Designing a minibinder against an ArsR family regulator

The target is a bacterial regulatory protein of the ArsR family, from Pseudomonadota: MKLANIIDFQKALGDETRIRILMVIYQHQLCLCHLAHIFKLANSTLSKHLDILRRNGFIHKRKQGRFHYFYFNSAYQQQLNWLFDILADDEIIQSDQKLVKQLIAQELEHLPEIHAKENIL

The starting design is a minibinder of 94 residues: NELEEALDEQDEWATGGLGPAKRLRKLFNNFFGFFILYTWHLFSVKQGIKKGTKKALKQAAEDLEMMKRVAKLMAMTYKRMAKVAPKAIAEANN

Structure prediction before any mutation:
Amino acid sequence: MKLANIIDFQKALGDETRIRILMVIYQHQLCLCHLAHIFKLANSTLSKHLDILRRNGFIHKRKQGRFHYFYFNSAYQQQLNWLFDILADDEIIQSDQKLVKQLIAQELEHLPEIHAKENIL
Amino acid sequence: NELEEALDEQDEWATGGLGPAKRLRKLFNNFFGFFILYTWHLFSVKQGIKKGTKKALKQAAEDLEMMKRVAKLMAMTYKRMAKVAPKAIAEANN
Repeated sequence: MKLANIIDFQKALGDETRIRILMVIYQHQLCLCHLAHIFKLANSTLSKHLDILRRNGFIHKRKQGRFHYFYFNSAYQQQLNWLFDILADDEIIQSDQKLVKQLIAQELEHLPEIHAKENIL
Repeated sequence: NELEEALDEQDEWATGGLGPAKRLRKLFNNFFGFFILYTWHLFSVKQGIKKGTKKALKQAAEDLEMMKRVAKLMAMTYKRMAKVAPKAIAEANN
């Protein structure tokens, strides 16, 4: 790995907001609009964060219907499990998880059959 | 050197005009990112040793060299944090 790639990889996870986004996407597949709602960020700002995570392979994007969802790259799971374990009890991370669970509950209330079957928001 | 120049560029952009507390937080985030990368290669070394093939051990040797480079970046980042930390403490006490 070249020095520029070391710095780029470090920058991807050396940001509090990107770590929070990764922790949310680790367990849930979410669209840009849901992520923007959770983190209270402009779509352009959030898209920049997501692009940084995607180009380093932490997350992928897929199309379902007319919506694009972001999901965790499971090939990275064993390398990152230790990080996810030590962050699980963090107050900010837990607060983010509560917001995600509330959003999922609201979406399942409106479209329960589709979301429950695919475990997608 | 190459590593020093890379960190100088990163620090200049990231910490210009920031107070000591915000500088310290940014430096810690950089350190944490390098720590994640270090553990990434350590895990890869562990898996290569476990597999034990000639190809896997060659990859593990490359991962060990990467860990050496990342460890230098972590040490340099820590030294910068140690320089800023007293200023951040003095600011908080005022």

The site is mostly helical. It takes in the target's N-terminal stretch from M1 to I19, the loop residue F58, and a second stretch from Y76 to I86. Every structure and binding effect described here is computed, not measured. Each candidate is made from the current lead, initially the starting design, and compared with it. Mutations are always in the binder, and target residues are marked as such.

1. How does predicted affinity change with I36P/F43G? Prediction: It falls. Neither this candidate nor the starting design can be placed reliably on the target, so contacts offer no explanation. Both mutations remove large hydrophobic side chains from helix 2, and proline and glycine may also destabilize that helix. The starting design remains the current lead.

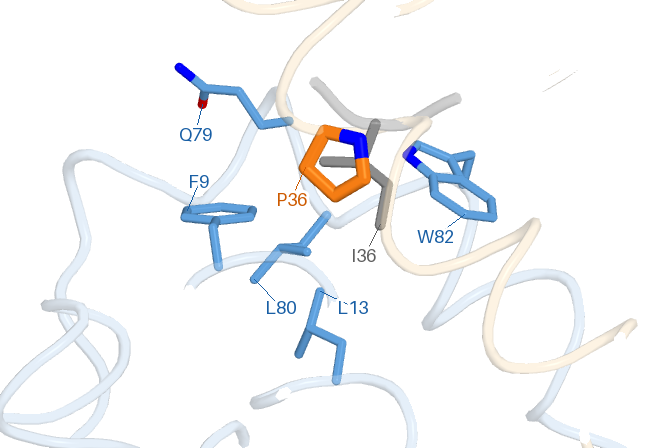
I36P near target F9, L13 and W82, with the old binder laid onto the new pose, the old side chain gray, the new one orange and target residues blue. Throughout, dashed lines are the polar contacts of just the one model drawn; the description keeps to bonds found in a majority of the models.

2. Can I order S44N without expecting to lose binding? Prediction: Yes, binding should improve. The binder now takes a well-defined position, with N44 on helix 2 hydrogen-bonding to target Q79. Asparagine reaches farther than serine, and its amide can both donate and accept hydrogen bonds, which probably suits a glutamine partner. This becomes the current lead.

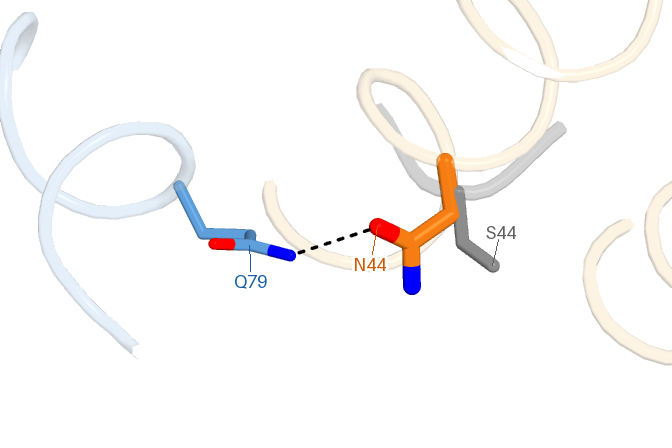
S44N beside target Q79.

3. Does F32M/G33S make the modelled association less stable? Prediction: Yes, much less stable. In the current lead's helix 2, F32 rests against target L83, while G33 grazes target Q10, L13 and G14. The candidate has no dependable placement. There may be too little room at position 33 even for serine, though the lost aromatic ring could also matter. Neither mutation is kept.

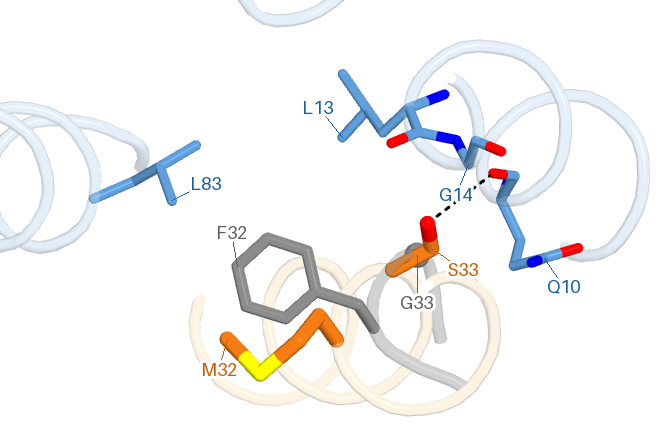
F32M/G33S with target Q10, L13, G14 and L83.

4. Is the expected effect of F35I/L37D on affinity positive, negative or null? Prediction: Strongly negative. Beforehand, helix 2 sets F35 against target W82 and L37 against target I6 and F9; afterward, the binder's position is uncertain. Burying a charged aspartate on that hydrophobic patch is probably costly, and isoleucine may cover the tryptophan less well than phenylalanine. The current lead stands.

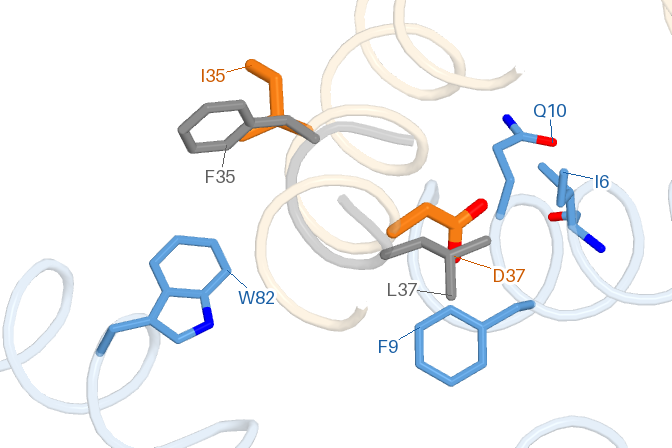
F35I/L37D with target I6, F9, Q10 and W82.

5. Does F34L/N44H raise predicted binding? Prediction: It doesn't; it lowers it. On helix 2, F34 lies against target I6, I7 and Q10, and N44 hydrogen-bonds to target Q79. With the smaller leucine and bulkier histidine, no clear binding arrangement emerges. Either mutation could be responsible, and both are set aside.

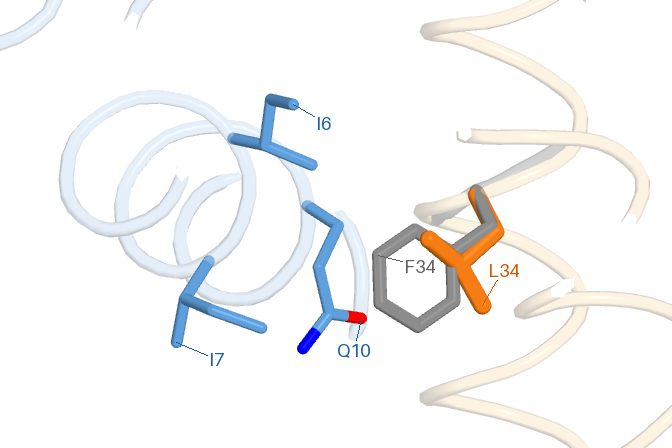
F34L beside target I6, I7 and Q10.

6. Would you keep the A21R/W40F candidate or drop it? Prediction: Drop it; modelled binding suffers. Both positions are on helix 2, where A21 has no lasting contact but W40 nestles among target F9, Y76, Q79 and L80. The candidate cannot be positioned with confidence. Phenylalanine may fill that largely hydrophobic space less fully, although an effect of the arginine cannot be excluded.

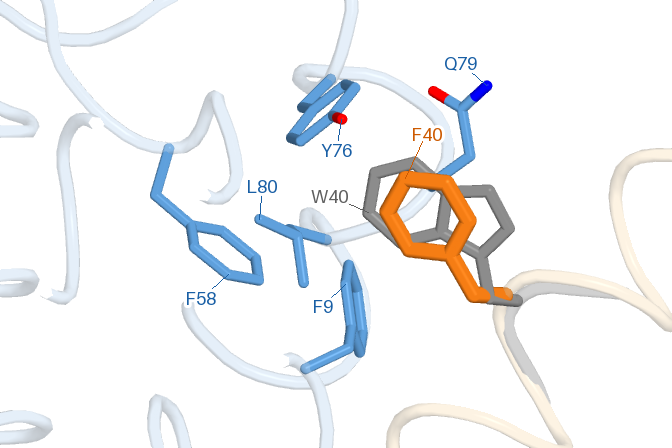
W40F among target F9, F58, Y76, Q79 and L80.

7. What happens to predicted affinity with M66F/R69F? Prediction: It falls. On the current lead's helix 3, M66 leans on target M1 and I6, and R69 hydrogen-bonds to the backbone of target M1. With phenylalanines there, the binder's placement becomes unreliable. Rigid rings may fit the target's N-terminus less easily than flexible side chains. The pair is not carried forward.

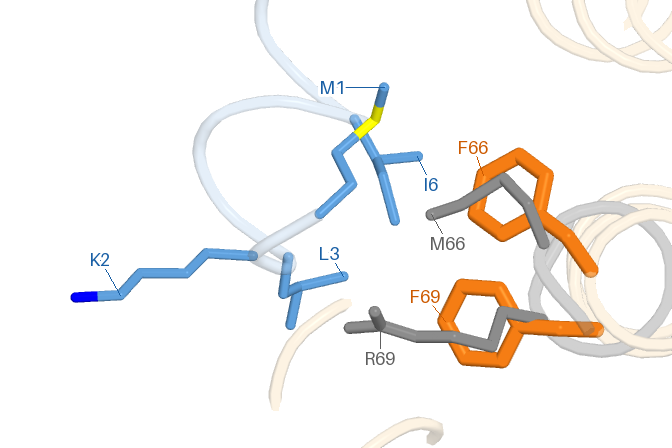
M66F/R69F near target M1, K2, L3 and I6.

8. Can I order W13E/N30I without expecting weaker binding? Prediction: Yes, binding should improve. On helix 1, W13 has no consistent partner, whereas E13 forms a salt bridge with target K11. On helix 2, position 30 trades hydrogen bonds to target Q10 for packing against it, and binder I36 gains contact with target F9. Charge pairing and added packing may both help. This is the new current lead.

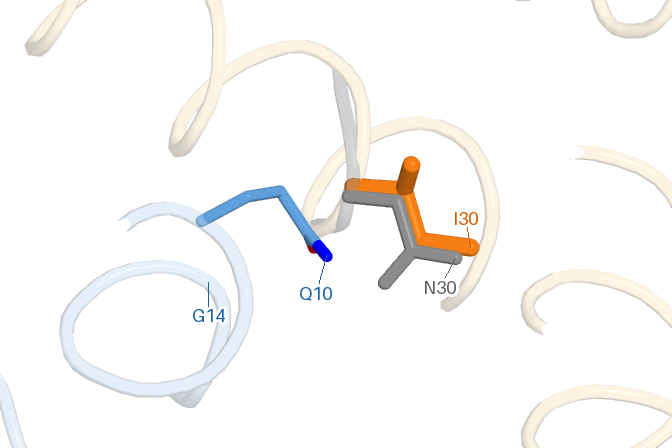
N30I beside target Q10 and G14.

9. Does F43S/R69A destabilize the modelled complex? Prediction: Yes, association becomes less stable. F43 on helix 2 presses against target Q78 and Q79, which serine scarcely reaches. On helix 3, alanine gives up the arginine's hydrogen bond to the backbone of target M1. Binder I30 and I36 also lose their packing with target Q10 and F9, respectively, suggesting that shortening these side chains together loosens the wider interface. The current lead stays.

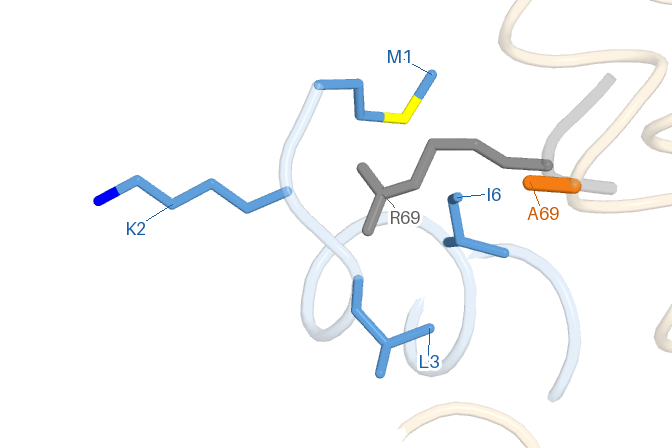
R69A near target M1, K2, L3 and I6.

10. Is the computed effect of F34L/L37M on affinity positive, negative or null? Prediction: Negative, by a wide margin. F34 and L37 sit about a turn apart on helix 2, together covering target I6, I7, F9 and Q10. Both replacements are hydrophobic, yet the binder no longer settles into a clear position, so shape probably matters on this patch. Both mutations are discarded.

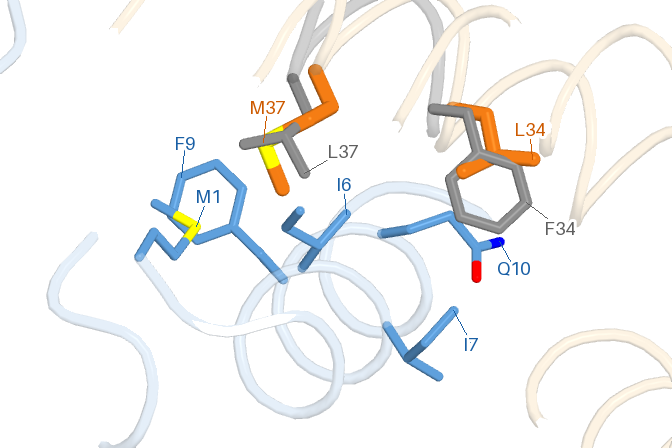
F34L/L37M with target M1, I6, I7, F9 and Q10.

11. Is T39K expected to raise binding? Prediction: It does, and greatly. T39 on helix 2 both hydrogen-bonds to target W82 and lies against it; lysine retains only the packing. Its long chain may cover the indole ring better, and its charge could add a cation–π attraction, but the contacts alone do not explain so large a gain. T39K joins the current lead.

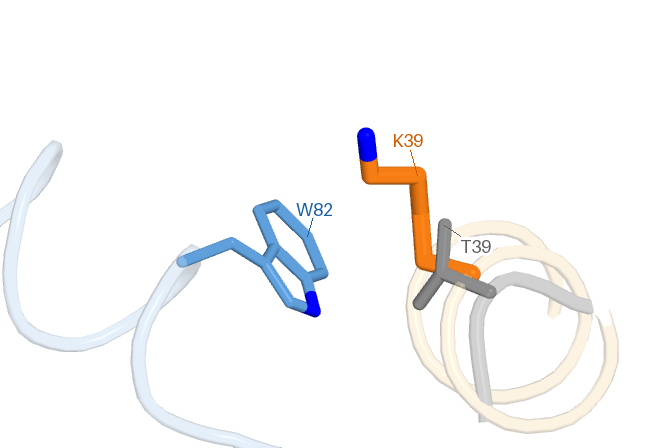
T39K beside target W82.

12. Would you keep H41Y or drop it? Prediction: Drop it; computed binding suffers. Histidine and tyrosine at this helix 2 position each only brush target M1. Elsewhere, packing is lost between binder Q10 and target I7, and between binder N29 and target G14, while binder I30 swaps packing for a backbone hydrogen bond to target Q10. The larger ring may shift the binder slightly.

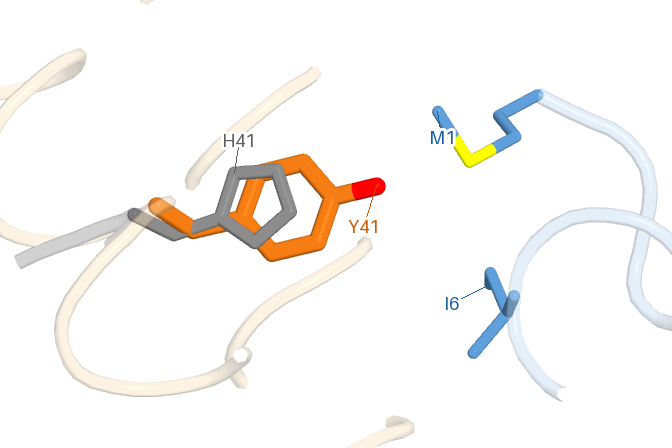
H41Y near target M1 and I6.

13. How does predicted affinity respond to Q10V/H41L? Prediction: It rises. Binder Q10 on helix 1 meets target I7 and K11; valine keeps only the contact with target I7, plausibly a better hydrophobic match. On helix 2, H41 skims target M1, while L41 has no steady partner. Binder N29 also loses its packing with target G14, so the contacts leave the gain largely unexplained. Both mutations enter the current lead.

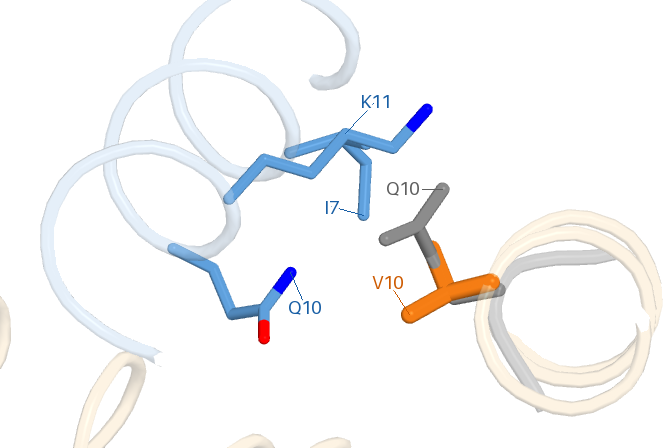
Binder Q10V beside target I7, Q10 and K11.

14. Can I order I30Y and expect binding to hold? Prediction: No, binding likely drops. Tyrosine on helix 2 sits against target Q10 as isoleucine does, and binder M66 even gains contact with target K2. These contacts do not account for the decline. The current lead keeps I30.

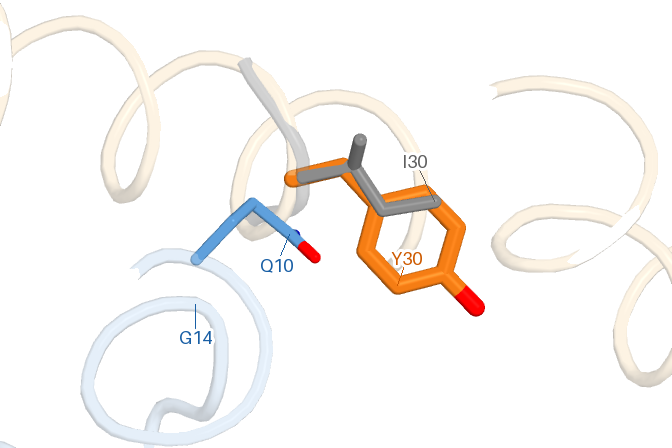
I30Y beside target Q10 and G14.

15. Does M66S/R69I make the modelled association less stable? Prediction: No, it becomes more stable. On helix 3, M66 packs against target M1 and I6, whereas serine hydrogen-bonds to the backbone of target M1. R69, by now only grazing target L3 and I6, gives way to an isoleucine seated against target I6. A small polar group by the backbone and a hydrophobic one by the isoleucine may suit this surface better. The pair is carried forward.

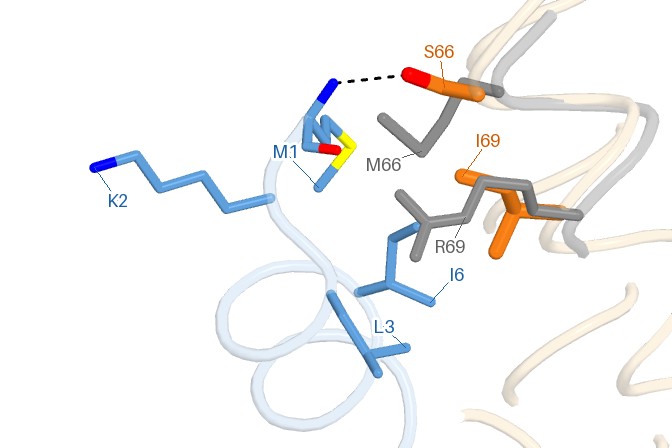
M66S/R69I near target M1, K2, L3 and I6.

16. Is the expected effect of F32I on affinity positive, negative or null? Prediction: Roughly null. F32 on helix 2 rests on target L83, and isoleucine makes no lasting contact in its place. That packing therefore seems to contribute little in this design. With no clear gain, the current lead retains F32.

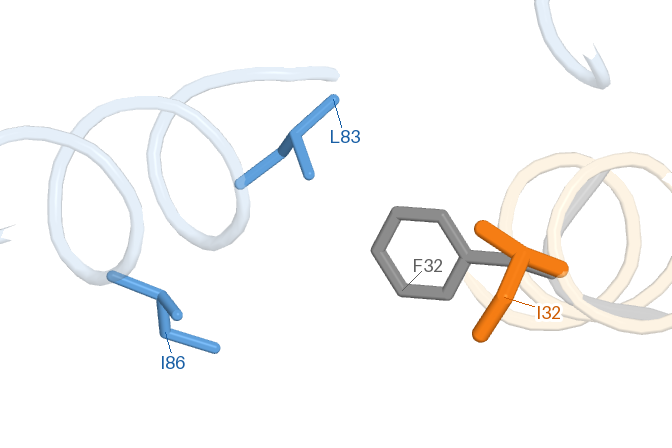
F32I near target L83 and I86.

17. Does L37Q/W40M raise predicted binding? Prediction: It doesn't; it lowers it. On helix 2, Q37 still meets target I6 and F9 and hydrogen-bonds to the former's backbone, but loses target M1. M40 keeps the tryptophan's partners and adds target F58. Binder F32 gains target I19, while binder F34 loses target I6 and binder I36 loses target F9. The new contacts may not repay burying a polar amide and removing a broad ring. The current lead is unchanged.

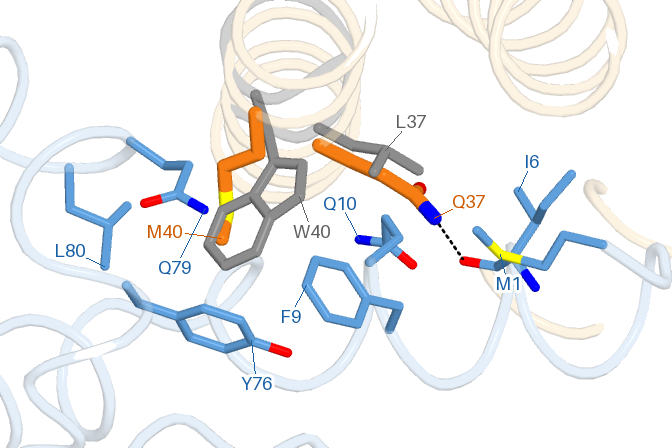
L37Q/W40M among target I6, F9, Y76, Q79 and L80.

The best design overall is candidate 15, which carries Q10V/W13E/N30I/T39K/H41L/S44N/M66S/R69I. Its interface is confidently modelled, and its predicted binding is far better than that of the starting design.

Its sequence is: NELEEALDEVDEEATGGLGPAKRLRKLFNIFFGFFILYKWLLFNVKQGIKKGTKKALKQAAEDLESMKIVAKLMAMTYKRMAKVAPKAIAEANN

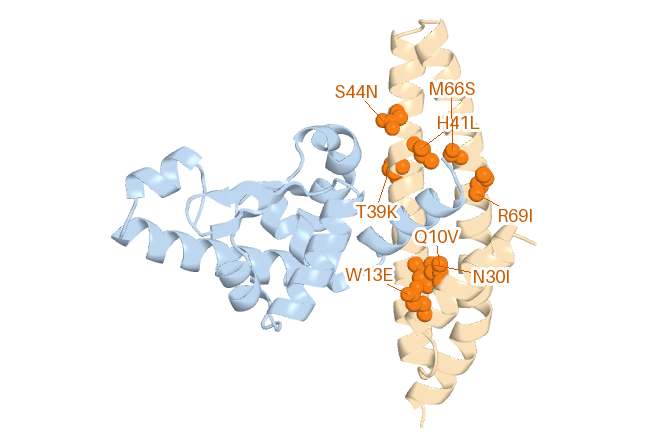
The whole final complex, with the target pale blue, the binder pale orange and side chains that differ from the start as orange spheres.

What does this target want from a binder? The predictions favor a hydrophobic face on helix 2: F34, I36 and L37 over the patch around target I6 and F9, W40 among target F9, Y76 and L80, F35 on target W82, and F43 against target Q78 and Q79. Support for these comes from contacts and paired mutations, so their individual shares are uncertain. Single mutations favor lysine at 39 beside target W82, asparagine at 44 for target Q79, and isoleucine over tyrosine at 30, while position 32 tolerates isoleucine.

On the flanking helices, again judging from pairs, the predictions favor V10 against target I7, an acidic E13 opposite target K11, a small polar S66 at the backbone of target M1, and I69 against target I6. They disfavor tyrosine at 41, phenylalanines at both 66 and 69, and the combinations that put proline and glycine into helix 2, enlarge G33, replace L37 with a polar or differently shaped side chain, or shrink the aromatics at 34, 35, 40 and 43.